A patch built mostly of loops asks a binder to satisfy several kinds of chemistry at once. On this target, a blue (type 1) copper domain-containing protein from unclassified Chloroflexota, leucine, proline and tyrosine lie among charged and polar groups, so the problem is to cover the greasy surfaces without stripping polar atoms of their partners.

The target sequence: MMGPGGMMGLGAGPTAPAGTSVRMAGSRFEPSVLTIAQGEAVRWFNDDALPHTVSATDGSWDSGNLAPGQSFERRFDAMGSYPYLCRYHPGMTGTVEVTGP

The starting design, an 80-residue minibinder: MPLSLAQYERLFYLYVGDLFFLVDFFIRNYIYPAQGEPPLPGYRRLTEEDVREIWRQFESMVREIARLARRVEELRRALQ

In silico complex, binder last:
């Protein structure tokens, strides 16, 4: 049997990498709530035809503008709740919940 | 917890920058292709629905920029 995901590798199109990811599509974050372990990273991928941002609601971190097909990655080292939004779409919200080991 | 003056100022500049980015994006992905210009790297053809969403984004961003400007002004006055 061929191994899964020969086209899922880093050298093939916009296939999400291994690990924890959030897709931006339909002006929504999918999933809108993501739970990860302390020290893990999250990768956001813009699968819309329009630009988006991934912006902490308190302004403490920000992806900058993500054009279609662009990605942003951030590691979360401290436990807690990290709400964020897209600055273009105030109702487009999400949260990263970071739990202990 | 309320944001600091510096945090509101940063948000204001981010949203102003977003407005300019969105204008440039609209020109490159809607105006130029409709005039037959070559696509830019990463070009995605915008539908009429995408264009209507961009119009809503312009309106929303102008409102948010105005709100942030008023909040910054209020906090600056409180520091004098």
């Amino acid at each position: 049997m061929m191994g899964p995901g020969g086209m899922m590798g880093l050298g093939a199109g916009p296939t999400a990498p291994a690990g924890t990811s959030v897709r931006m599509a339909g002006s929504r974050f999918e999933p809108s709530v993501l739970t990860i372990a302390q020290g893990e990273a999250v990768r956001w991928f813009n699968d819309d035809a329009l630009p988006h941002t991934v912006s902490a609601t308190d302004g403490s971190w920000d992806s900058g503008n993500l054009a279609p097909g662009q990605s942003f990655e951030r590691r979360f080292d401290a436990m807690g709740s990290y709400p964020y939004l897209c600055r273009y779409h105030p109702g487009m919200t999400g949260t990263v919940e970071v739990t202990g080991p | 917890m309320p944001l600091s003056l510096a945090q509101y100022e940063r948000l204001f500049y981010l949203y102003v920058g977003d407005l300019f980015f969105l204008v440039d994006f609209f020109i490159r992905n809607y105006i130029y292709p409709a005039q037959g210009e070559p696509p830019l790297p990463g070009y995605r053809r915008l539908t009429e629905e995408d264009v209507r969403e961009i119009w809503r984004q312009f309106e929303s961003m102008v409102r948010e920029i105005a709100r942030l400007a008023r909040r910054v002004e209020e906090l600056r006055r409180a520091l004098q």

All structures and binding outcomes here are computed predictions, and none comes from an experiment.

At the start, the binder's first helix lays L14, Y15 and D18 against target R87, while F21, L22 and F25 gather around target P51. Its second helix meets target L50, Y88 and H89 through E53, I54, Q57 and M61. Each mutant is made from, and compared with, the best design so far, which I call the reference.

In the predictions, L11S with F21N appears to compromise binding severely. Binder L11 has no steady partner in the reference, but F21 rests on target P51 and N65. The mutant cannot be placed reliably, so it offers no new contacts to read. I suspect the lost ring, although the pair does not isolate it.

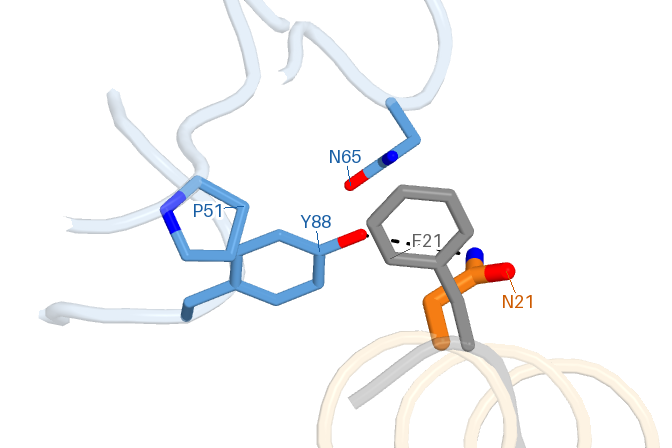
F21N beside target P51, N65 and Y88, with the old side chain gray, the new one orange and target residues blue. Dashes in these pictures mark polar contacts in a single prediction; the discussion ignores those that don't recur across predictions.

Modelling of F21S with L22Y places it far below the reference. These first-helix residues both cover target P51, with L22 also reaching Y88, and no dependable arrangement survives their replacement. Serine removes nonpolar surface and tyrosine may crowd its neighbours; either could be responsible.

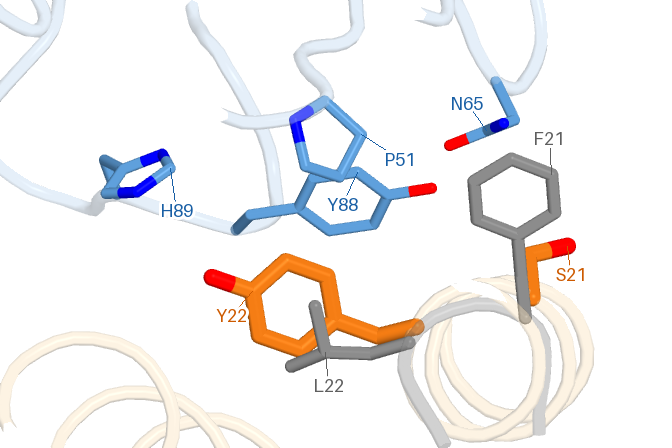
F21S and L22Y near target P51, N65, Y88 and H89.

For R10S with L11F, the predicted effect is strongly unfavorable. Binder R10 donates a hydrogen bond to the backbone of target G59, which serine is probably too short to reach, while phenylalanine adds bulk next door. With the complex now uncertain, I cannot separate the two.

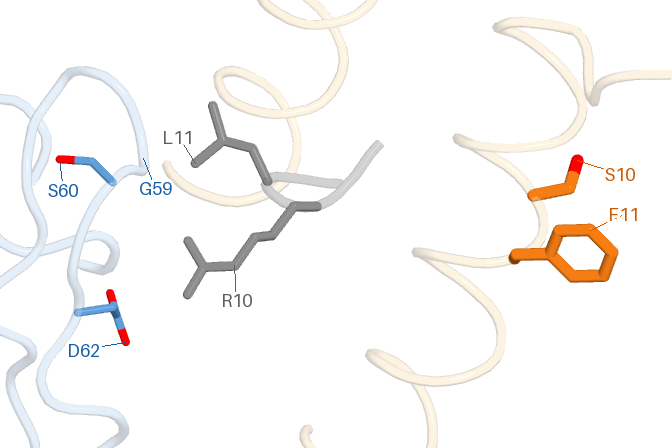
R10S and L11F, overlaid on the reference pose, near target G59, S60 and D62.

The binder with L14I and F21Y is expected to roughly match the reference, and is not kept. I14 still leans on target R87 and Y21 on target P51 and N65, although binder R10 and E53 lose their hydrogen bonds to the target. Tyrosine preserves the ring that asparagine and serine lack, which suggests that position 21 needs a broad packing surface.

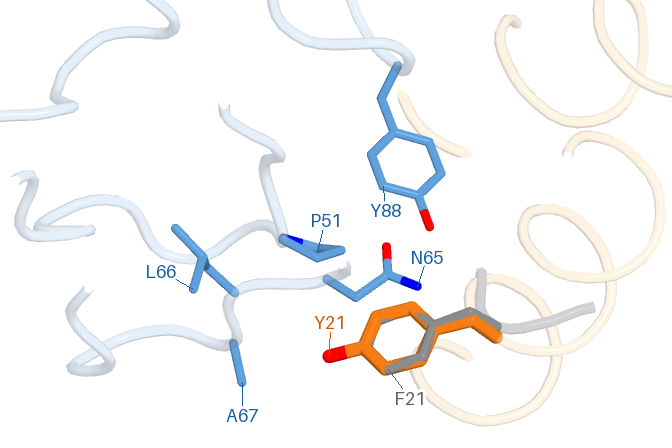
F21Y among target P51, N65, L66, A67 and Y88.

By the calculations, D18L with L46Q appears to weaken binding greatly. Binder D18 forms a salt bridge with target R87, hydrogen bonds to N65, and meets Y88 through both packing and a backbone hydrogen bond. Binder L46, in the connecting loop, only grazes target A49 and L50. The mutant finds no convincing position, and the missing carboxylate is the likelier cause.

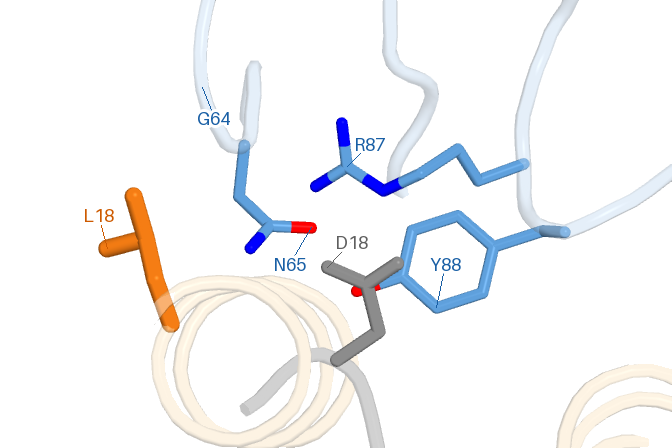
D18L, overlaid on the reference pose, near target G64, N65, R87 and Y88.

The computed ranking puts D18I with L22I far beneath the reference, again without a trustworthy complex. Isoleucine keeps binder position 22 nonpolar, where leucine touches target P51 and Y88, but at position 18 it cannot answer the charge of target R87.

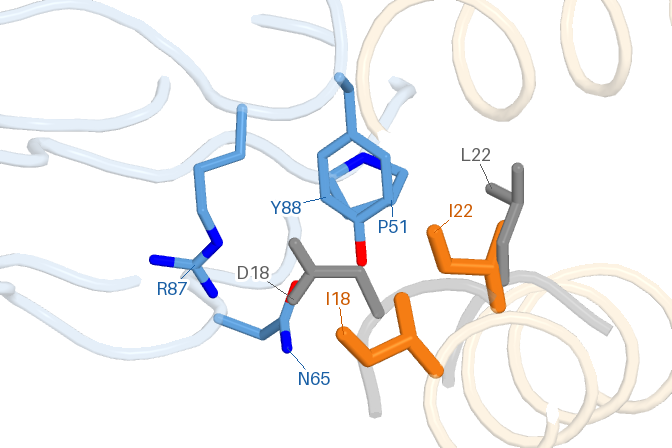
D18I and L22I, overlaid on the reference pose, near target P51, N65, R87 and Y88.

For D18W alone, the modelled effect on binding is severely unfavorable. This isolates position 18: exchanging its small acid for a large neutral ring is enough to leave the binder without a defined placement. Crowding may contribute, but the lost pairing with target R87 would explain the leucine and isoleucine mutants too.

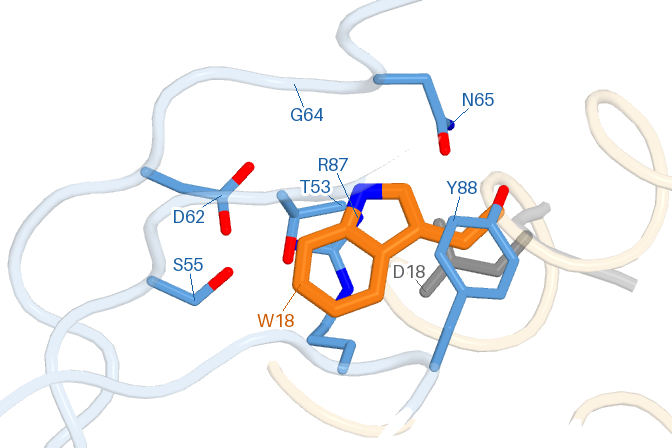
D18W, overlaid on the reference pose, with target residues including D62, N65, R87 and Y88.

The binder with M1Q and P39L is predicted to outbind the reference, and takes its place. Neither loop position touches the target steadily, before or after, but binder Y43 now settles against target P68. Removing a proline might let that loop rearrange; the direct contacts do not explain the gain.

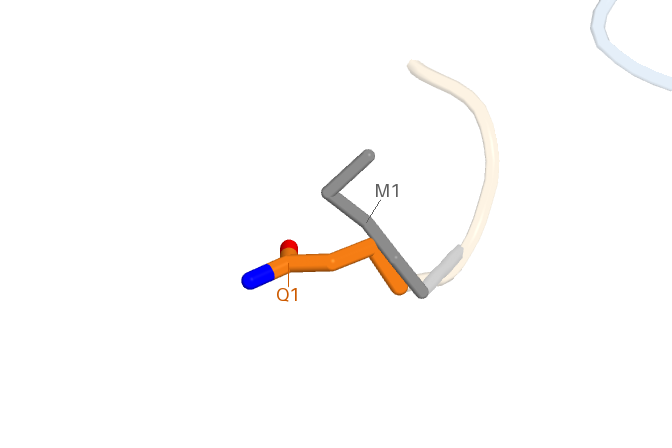
M1Q, with no target residue near enough to be drawn.

Y43R appears neutral for predicted binding, so tyrosine stays. The binder's loop arginine only brushes target P68, where the ring packed against it. That new contact therefore seems to be worth little by itself.

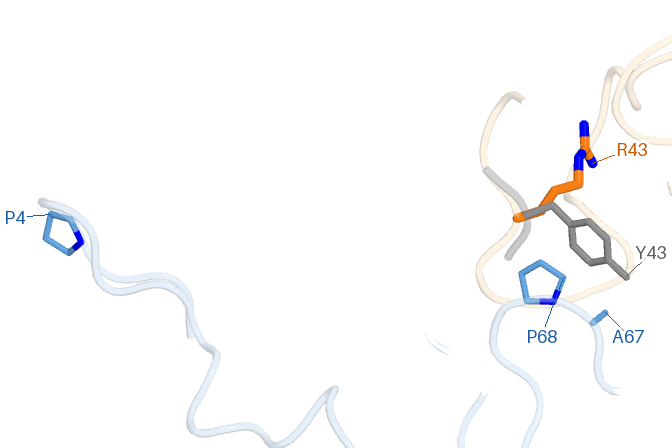
Y43R near target P4, A67 and P68.

Modelling of Q57M places it above the reference, and it is carried forward. On the second helix, glutamine lies against target Y88 and H89 and hydrogen bonds to the histidine. Methionine gives up that bond, keeps both packing contacts and adds target P51. A flexible nonpolar chain plausibly fits among these rings better than an amide, which is costly to take out of water.

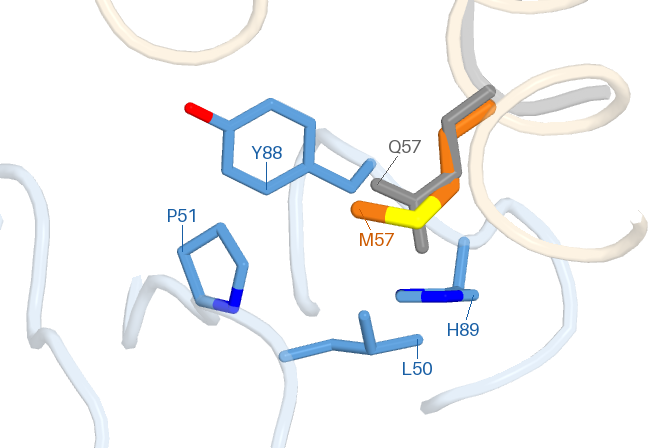
Q57M among target L50, P51, Y88 and H89.

For D50A with E53Q, the predicted effect is unfavorable. On the second helix, A50 loses the aspartate's faint touch on target A49 and L50, while Q53 keeps target L50 but drops the hydrogen bond to H89. Binder R44 also loses a bond to the backbone of target D47. Either lost bond could matter.

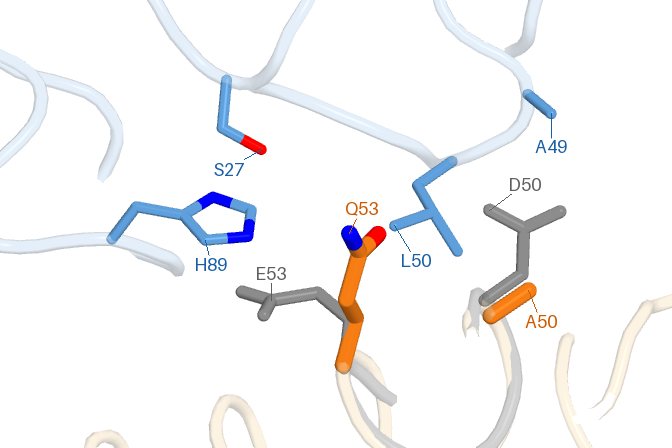
D50A and E53Q near target S27, A49, L50 and H89.

The binder with Y15L and D18S is expected to underperform the reference by a wide margin, and cannot be positioned with confidence. Both replacements remove partners of target R87. Serine is small and polar but uncharged, so the result fits a need for the acid, though losing Y15 may contribute.

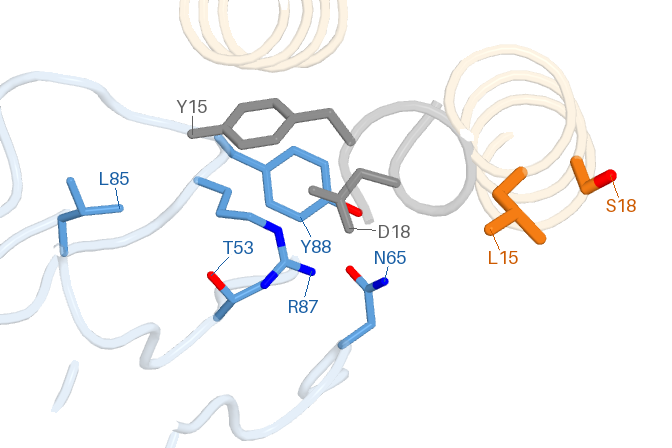
Y15L and D18S, overlaid on the reference pose, near target T53, N65, L85, R87 and Y88.

In the predictions, E53K with M57Y appears to compromise binding. K53 hydrogen bonds to target S27 instead of H89, and Y57 trades target P51 for L50 while retaining Y88 and H89. Binder D18 also loses its backbone hydrogen bond with target Y88. The reversed charge, the stiffer ring or both may be at fault.

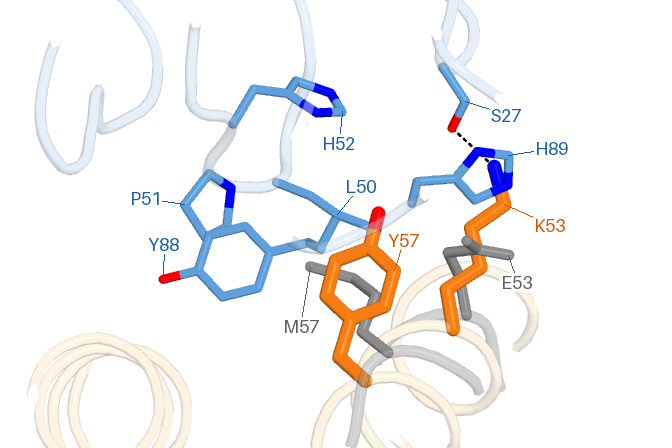
E53K and M57Y with target residues including S27, L50, P51, Y88 and H89.

The computed ranking puts F25L with V72I above the reference, and both are adopted. On the first helix, F25 spans target L50, P51 and P68, whereas leucine touches only P51; binder position 72 has no steady contact either way. Binder Y43 now reaches target P51, perhaps using the vacated space. Meanwhile binder L22 leaves that proline and D18 loses its hydrogen bonds to target N65 and Y88, so those bonds seem dispensable.

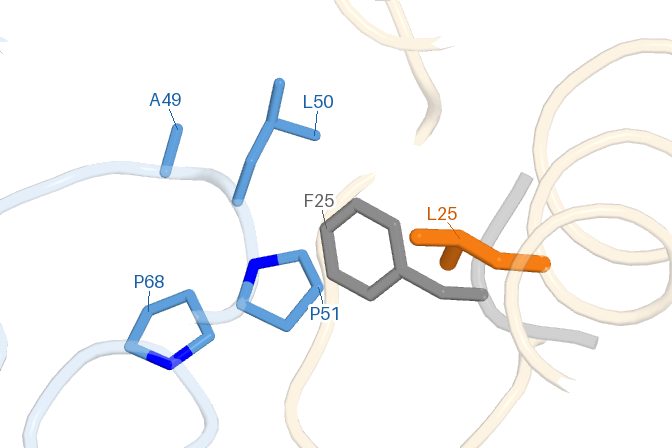
F25L beside target A49, L50, P51 and P68.

For L11I with M61I, the modelled effect is favorable, and this becomes the reference. I11 packs against target G59, where leucine had no steady contact, and nearby binder L14 gains target D62. On the second helix, I61 covers target Y88 as methionine did. The new packing points toward position 11, but neither replacement is tested alone.

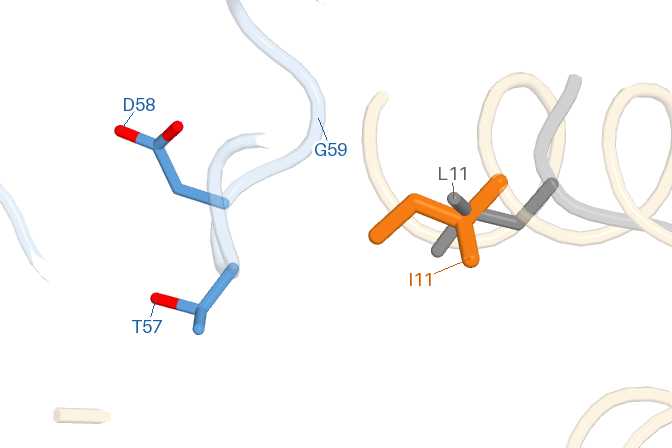
L11I beside target T57, D58 and G59.

The binder with L3F and Y43F is predicted to about equal the reference, which stands. Near the binder's N terminus, F3 adds target T57 to leucine's contact with D58. F43 keeps target P51, A67 and P68 and gains L50, but lacks the tyrosine's hydrogen bond to N65. These changes may cancel, or each may matter little.

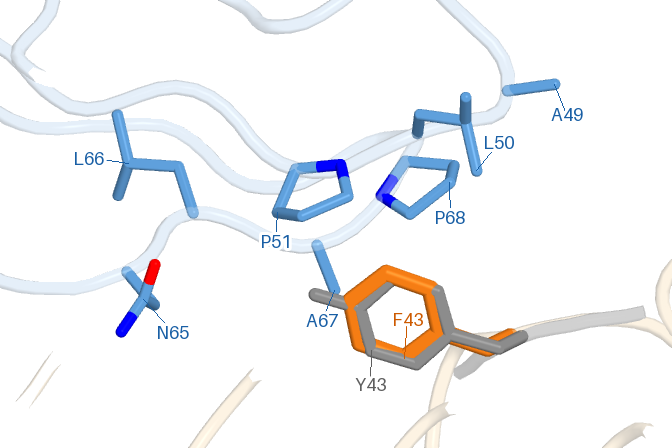
Y43F with target residues including L50, P51, N65, A67 and P68.

By the calculations, L14W with S60F appears neutral, and neither is retained. W14 adds target G59 and W61 to D62 and R87, while F60 on the second helix extends from target P90 to R87, Y88 and H89. The wider coverage brings no evident benefit, and the contacts do not say why.

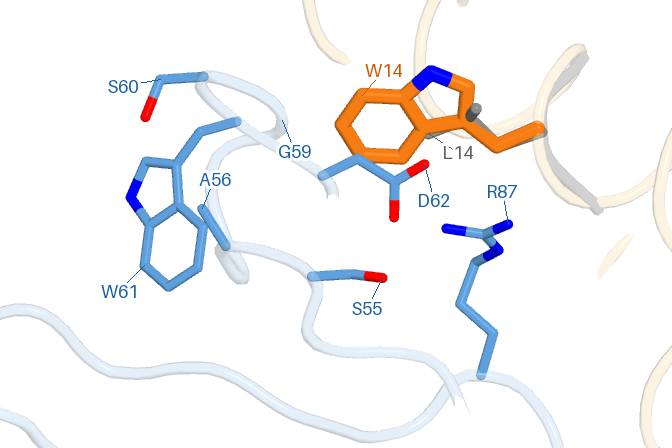
L14W with target residues including G59, W61, D62 and R87.

Modelling of L14F with D18K places it far below the reference, with no reliable complex. Binder position 14, which lies on target D62 and R87, has tolerated isoleucine and tryptophan. That implicates the lysine, which would face target R87 with a like charge in place of a salt bridge.

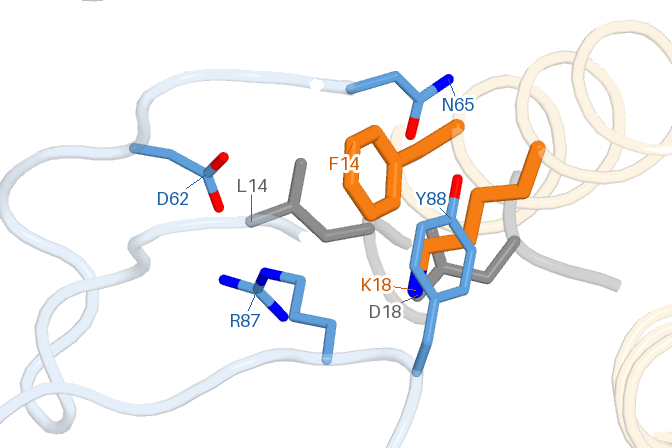
L14F and D18K near target D62, N65, R87 and Y88.

The best design carries M1Q, L11I, F25L, P39L, Q57M, M61I and V72I. It has a confidently modelled interface and is predicted to bind far better than the start.

Its sequence: QPLSLAQYERIFYLYVGDLFFLVDLFIRNYIYPAQGEPLLPGYRRLTEEDVREIWRMFESIVREIARLARRIEELRRALQ

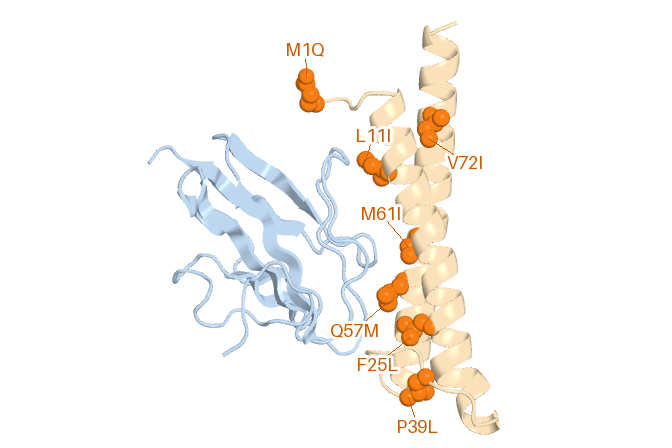
The final complex, with the target pale blue, the binder pale orange and side chains that differ from the start as orange spheres.

Above all, the predictions favor an aspartate at binder position 18, paired with target R87 and flanked by L14 and Y15. Every mutant that removes it fares far worse, whether the substitute is greasy, polar or positive. They also favor an aromatic ring at 21 over target P51 and N65, and a flexible nonpolar methionine at 57 among target P51, Y88 and H89.

On the weaker evidence of paired replacements, they favor leucine at 25, isoleucine at 11 and 61, and keeping glutamate at 53 for target H89. Small polar residues at 21 are best avoided, as is assuming that more contact must help: added aromatic bulk at binder positions 3, 14 and 60 touches more of the target with no predicted gain in binding.